# A minibinder against a BlaI/MecI/CopY family regulator

The target was a BlaI/MecI/CopY family transcriptional regulator from Alphaproteobacteria.

Target sequence: MTPLPNPPELILLKALWAHGDMPVRRLHDVCASDLGWSFSSTRKTIDRMADKGFVSVHKGSGPAKVSARVSKTTTLARMARAFFGQVLEVDGPLPATAFSGSRLLSDEELDELEGLLDLRDH

Starting binder sequence: MSEEEEEKIEELREKLQKEVEDFFDRFLILFGDDPEAVKKIRKFKKDMMEYYDEKLKAWAESQ

Predicted starting complex, target first:
Amino acid sequence: MTPLPNPPELILLKALWAHGDMPVRRLHDVCASDLGWSFSSTRKTIDRMADKGFVSVHKGSGPAKVSARVSKTTTLARMARAFFGQVLEVDGPLPATAFSGSRLLSDEELDELEGLLDLRDH
Amino acid sequence: MSEEEEEKIEELREKLQKEVEDFFDRFLILFGDDPEAVKKIRKFKKDMMEYYDEKLKAWAESQ
């Protein structure tokens, strides 16, 4: 049905996780060099991500604002489960320690990811 | 082993390789700003491609 975020969607989510909620124009500007798209393409992608439940778009009296609806750790756990469950036939999941030492995850986020992945070690 | 079986094995190998590359591309997007993480992900991808290549060869030899 709706699978993992695709590569452009991950670029947008990564910016939201790093910087917090922001207007649609600002999100495009942050990601523009990585996406290589026009603003109109980014806006359409954001609308589709909202339909998929990846983001919320808040249309108040000011500029429309975008929030991530999925967390970084949950998205990583879903990616790892899909990878190990559908592609790999090795025993056990990739240990969360493969991500240790990374600047992407704080120590708290690494602990959360370990908990999410340990559900498949049984 | 027939030519038909050999062609099917190669198709499965290419499909598996593509699926693995697609999944690792997503991880590289998330970790792409961290050179040490990128090295770990690329090494893990390489080790897994070798693992699957050896499994497929063993299966083909058992036929």

All structures and outcomes described here were predicted, and none was measured experimentally.

## The binder's helices and connecting loop

The first step, F24L/F27V, was expected to leave binding as it was. It replaced two aromatic rings on binder helix 1 with smaller aliphatic groups. Neither version could be placed reliably on the target, and the starting sequence remained the working design.

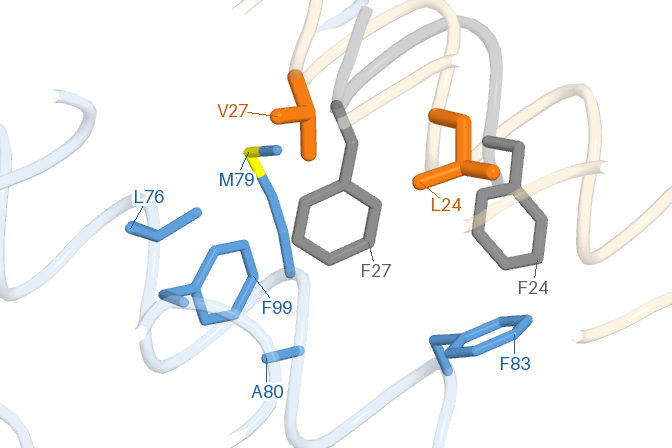
F24L and F27V near target M79, F83 and F99, with old side chains gray, new ones orange and target residues blue. Dashes in these pictures mark polar contacts in a single prediction; only those that persist from model to model count as bonds in the text.

For I29V, predicted affinity stayed level. Removing a methyl group farther along helix 1 left the binding mode unresolved, and the substitution was set aside.

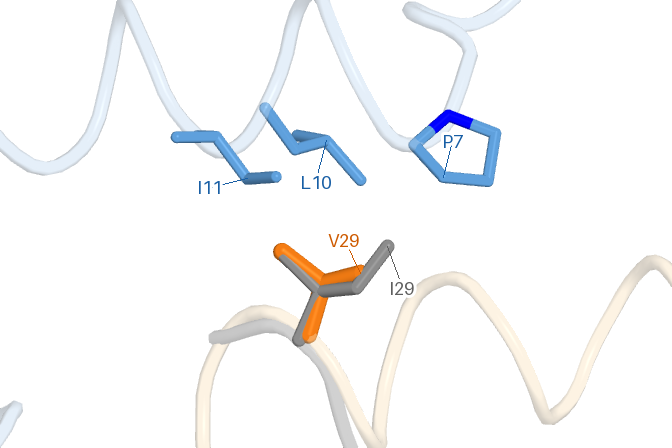
I29V beside target P7, L10 and I11.

F23L/F44W roughly matched the working design in the predictions. Shrinking a side chain on helix 1 while enlarging a ring on helix 2 gave no dependable complex, and neither change was kept.

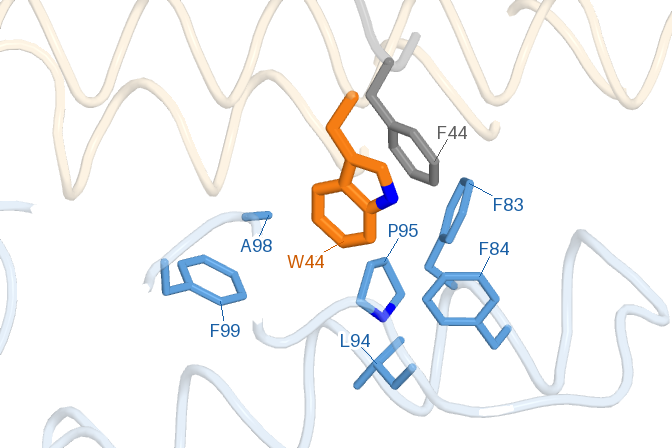
F44W with target F83, F84, P95 and A98.

With F23V/G32R, computed binding was diminished, and the pair was dropped. Valine is a modest helix former, and replacing glycine could have constrained the binder's loop, but there were no trustworthy contacts to support either explanation.

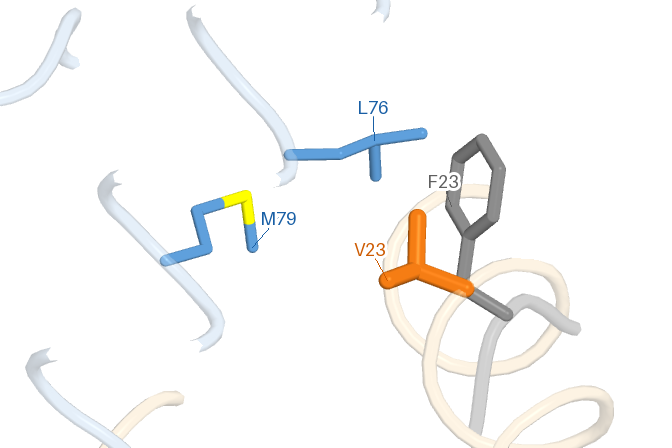
F23V near target L76 and M79, with the old binder laid onto the new pose.

The model suggested that K40R/I41L enhanced recognition, and this became the working design. The binder now took a well-defined position. On helix 2, its R40 just grazed target S100, while its L41 made no consistent contact. Arginine offers more hydrogen-bond donors than lysine and leucine favors helices more than isoleucine, but so slight a contact did not explain the gain.

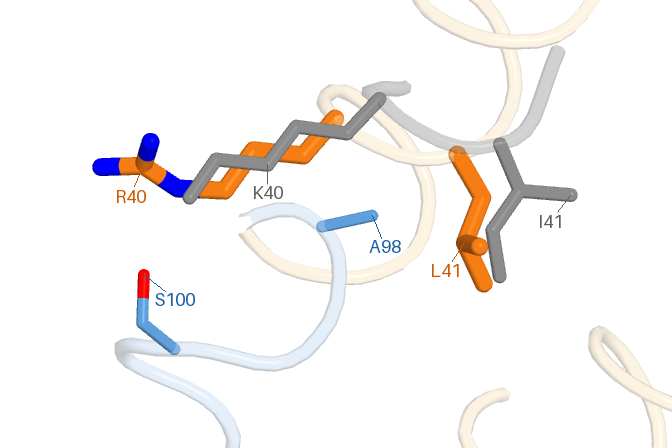
K40R and I41L beside target A98 and S100.

## The surface around target M79, F83 and F99

V20T was expected to leave binding about the same and was not retained. Both side chains at this helix 1 position rested against target F83, so their similar shape probably mattered more than the added hydroxyl. Nearby, binder F23 traded target A82 for A80, and binder R26 lost a hydrogen bond to the backbone of target P5.

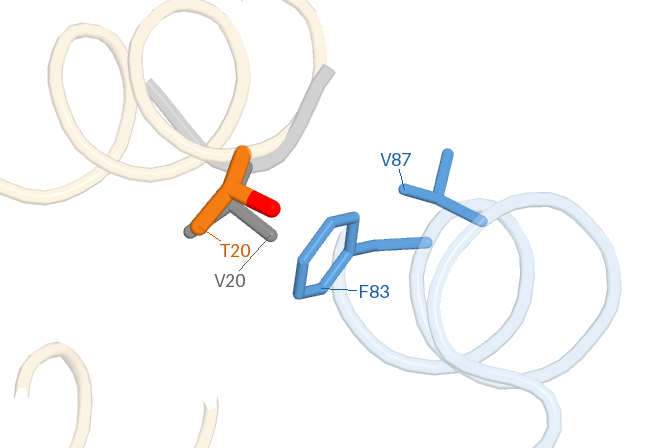
V20T near target F83 and V87.

For F23L/F27I, predicted affinity fell, and the pair was discarded. Binder F23 had touched target A82, F83 and V87, while binder F27 lay against target L76, M79, A80 and F99. With both rings replaced, the binder's placement became uncertain again, and the effects could not be separated.

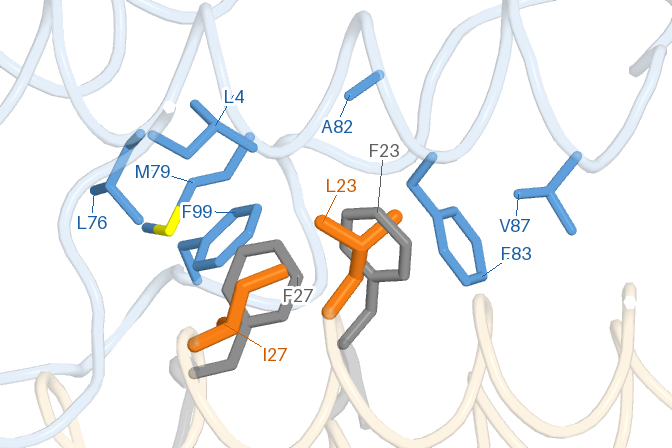
F23L and F27I with target L76, M79, F83, V87 and F99.

F27L alone outperformed the working design in the predictions and was carried forward. Leucine kept target M79 and F99 while giving up L76 and A80. Binder L16 now reached target V87, and binder E19 reached target F83 and Q86, although some contacts elsewhere disappeared. A smaller hydrophobic group may have let helix 1 settle better along its length.

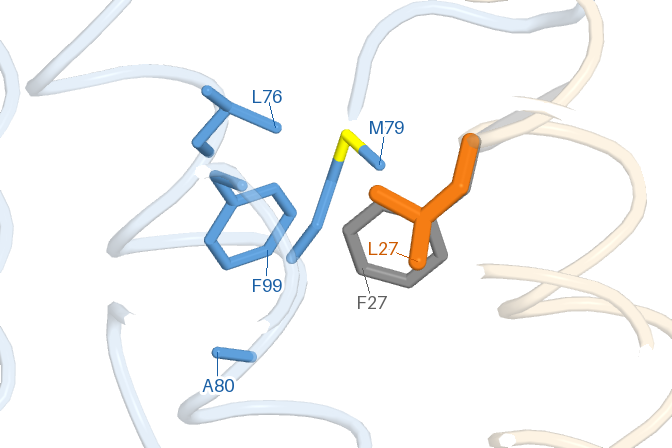
F27L among target L76, M79, A80 and F99.

With F44A, computed binding was essentially unaffected, so the binder kept F44. The ring on helix 2 had lain against target L94 and A98, whereas alanine had no lasting contact. Binder F23 picked up target P95, perhaps compensating. Either way, this large interface residue appeared dispensable here.

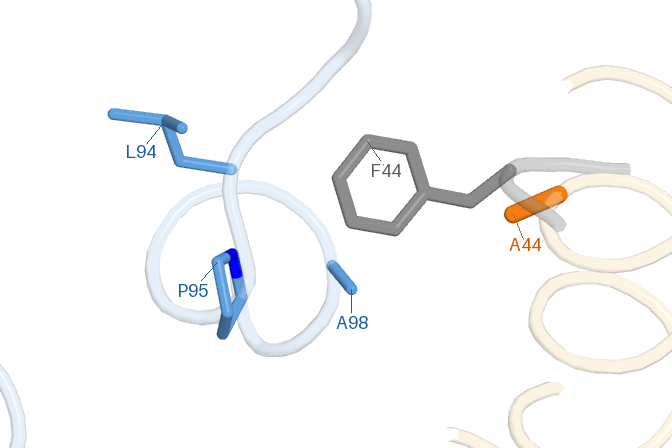
F44A near target L94, P95 and A98.

The model suggested that F23I/I29L severely hindered recognition, and it was rejected. Binder F23 had contacted target M79, A80, F83 and L94. Binder I29 had nestled against target P7, L10 and I11, its backbone hydrogen-bonded to target K14. The variant had no reliable placement, so preserving hydrophobicity was evidently insufficient, though either substitution could have been responsible.

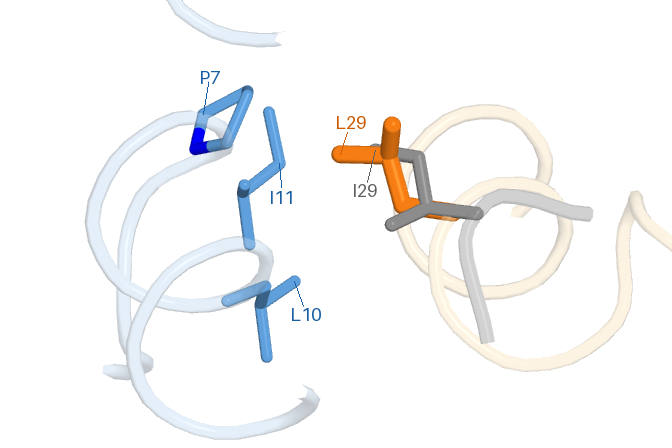
I29L beside target P7, L10 and I11.

L27I was expected to make little difference to binding, and leucine stayed. Isoleucine retained target F99 but lost M79. Binder L30 also lost target M79, and binder F31 lost target L105. This tolerance hinted that F23L contributed to the earlier F23L/F27I decline, although F23L was never tried alone.

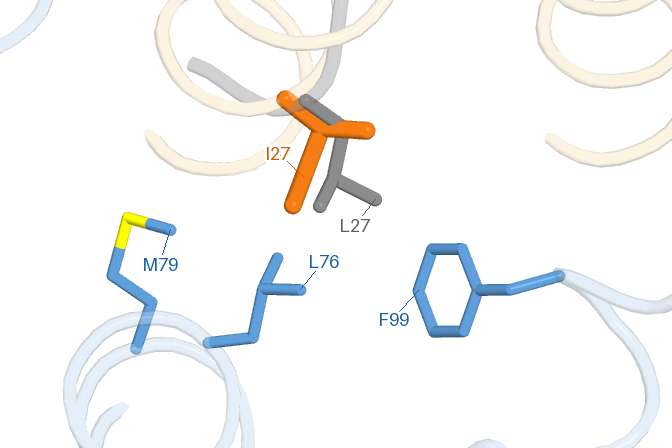
L27I with target L76, M79 and F99.

## Helix 2 and the region around target V87

For M48I/Y51S, predicted affinity rose, and both were kept. Binder residue 48 lay against target F83 before and after. Binder Y51 had only brushed target V90, and serine made no persistent contact. The neighboring Y52 gained a hydrogen bond to the backbone of target V87, while binder E19 and F31 shed some packing. Isoleucine may have fitted better, or removing a little-used ring may have helped.

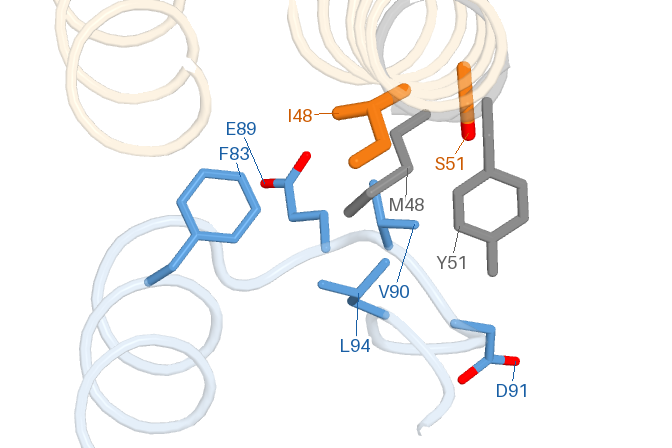
M48I and Y51S near target F83, E89 and V90.

Y52I surpassed the working design in the predictions and took its place. Tyrosine's packing and new hydrogen bond with target V87 both vanished, and isoleucine found no regular partner. The binder shifted, its F23 losing target L94 and its F31 losing target S102. These losses did not explain the improvement, but the hydrogen bond was apparently unnecessary.

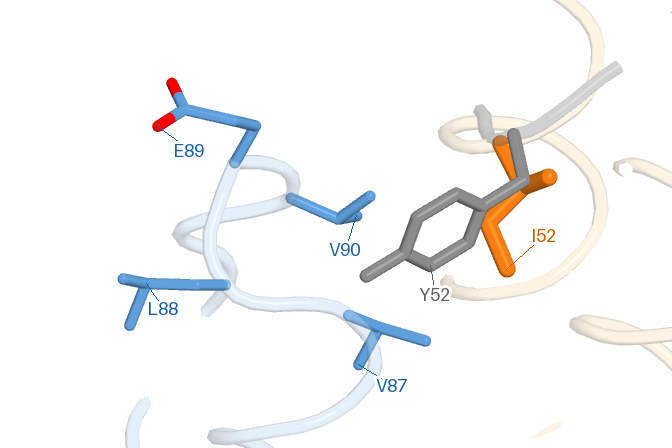
Y52I beside target V87, L88, E89 and V90.

## Helix 1 and the residues around the binder's loop

With V20I/F31I/I48M, computed binding was greatly diminished, and none was retained. Binder residues 20 and 48 still touched target F83. At the end of helix 1, however, binder F31 had sat among target L76, F99, L104 and L105, and isoleucine held none of them. Losing that hydrophobic anchor was the likeliest cause, although no variant isolated it.

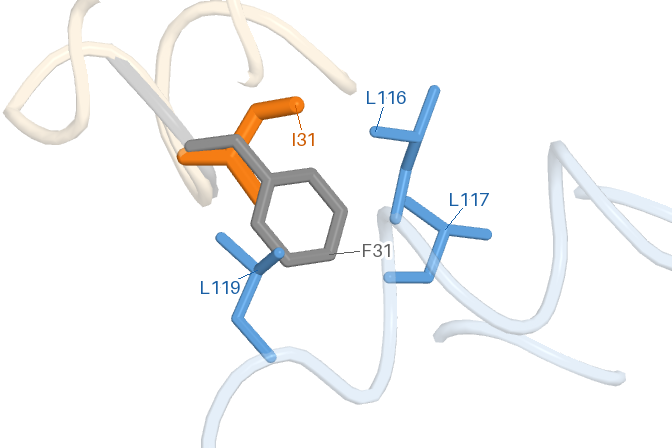
F31I with target L116, L117 and L119, the old binder superimposed on the new pose.

The model suggested that D25K/I29V/A37V enhanced recognition, and all three were adopted. Binder K25 reached target P7, where aspartate had lacked a stable contact, and binder V29 preserved isoleucine's interactions. On helix 2, binder A37 had skimmed target S102 and L104, whereas valine packed against F99 and S102. The binder shifted, adding among other contacts a hydrogen bond from its D33 backbone to target R103. Fuller packing plausibly helped, but the credit belonged to the set.

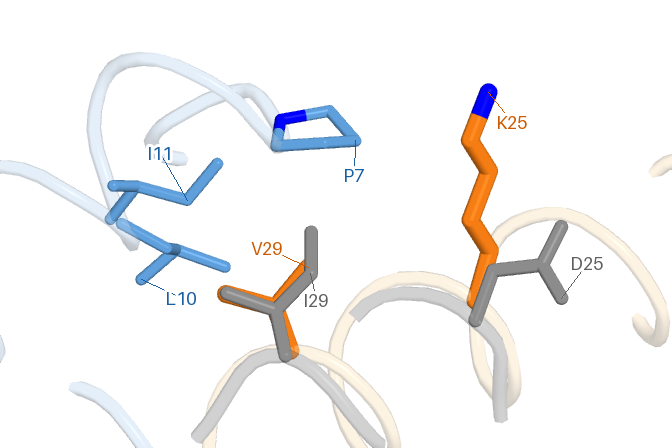
I29V and D25K near target P7, L10 and I11.

D34L was expected to weaken binding sharply and was discarded. In the binder's loop, D34 had touched target S102, formed a salt bridge with target R103 and hydrogen-bonded to that residue's backbone. Leucine's side chain can make neither polar interaction, and it kept no steady contact. The binder moved and its D33 also lost R103, suggesting that the carboxylate had helped hold the loop in place.

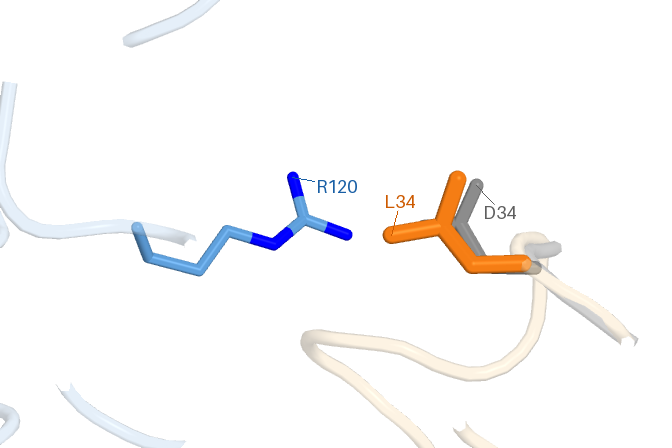
D34L with target R120, the old binder overlaid on the new pose.

For F23D, predicted affinity rose, and the substitution was kept. The ring had covered target M79, A80, F83 and L94, while aspartate touched A82 and F83. Binder F24 and L27 now reached target F83 and binder R26 reached target L4, though some contacts with target V87 and P7 were lost. No salt bridge appeared at residue 23, so removing bulk may have let its neighbors pack better. Leucine, valine and isoleucine had brought no gain there, but each was bulkier than aspartate and came with another substitution.

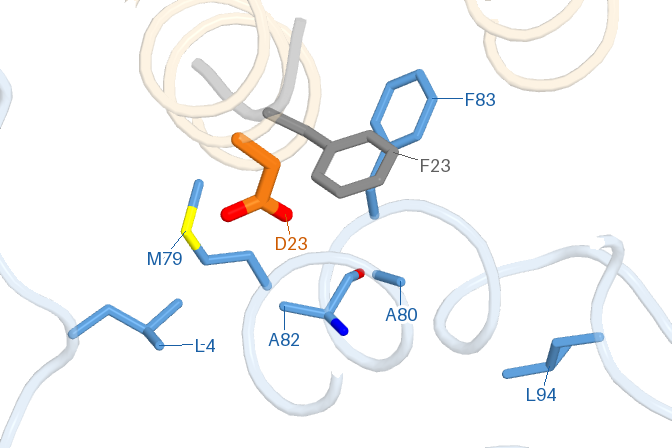
F23D among target M79, A80, A82, F83 and L94.

## The whole interface

The best design carried F23D/D25K/L27 in helix 1, the leucine coming from F27L, together with I29V/A37V/K40R/I41L/M48I/Y51S/Y52I. It was predicted to bind far better than the start, with a confidently modelled interface.

Final binder sequence: MSEEEEEKIEELREKLQKEVEDDFKRLLVLFGDDPEVVKRLRKFKKDIMESIDEKLKAWAESQ

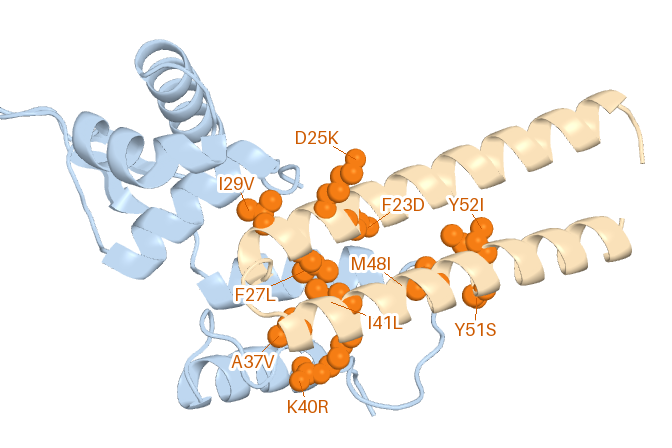
The final complex, with the target pale blue, the binder pale orange and side chains that differ from the start as orange spheres.

The predictions favored a hydrophobic center. Binder F31 supplied a ring against target L76, F99 and L104, while a medium aliphatic residue at binder position 27, here leucine, met target M79, F83 and F99. Binder V20, F24, F44 and I48 surrounded target F83, although threonine at 20 and alanine at 44 had been tolerated. Valine or isoleucine at binder position 29 suited target P7, L10 and I11, and binder L30, never varied, reached target W17 and M79.

Around that center, the favored contacts were polar. Binder D34 engaged target R103, and binder R40 hydrogen-bonded to the backbone of target A98 and S100. Binder D33 and K55 formed salt bridges with target K14 and E89, respectively, though neither was tested by substitution.

The predictions argued against a hydrophobic replacement for binder D34 and, less directly, against removing the F31 ring. Elsewhere, aromatic bulk was often worth giving up: aspartate at binder position 23, leucine at 27 and isoleucine at 52 were each preferred to the ring they replaced.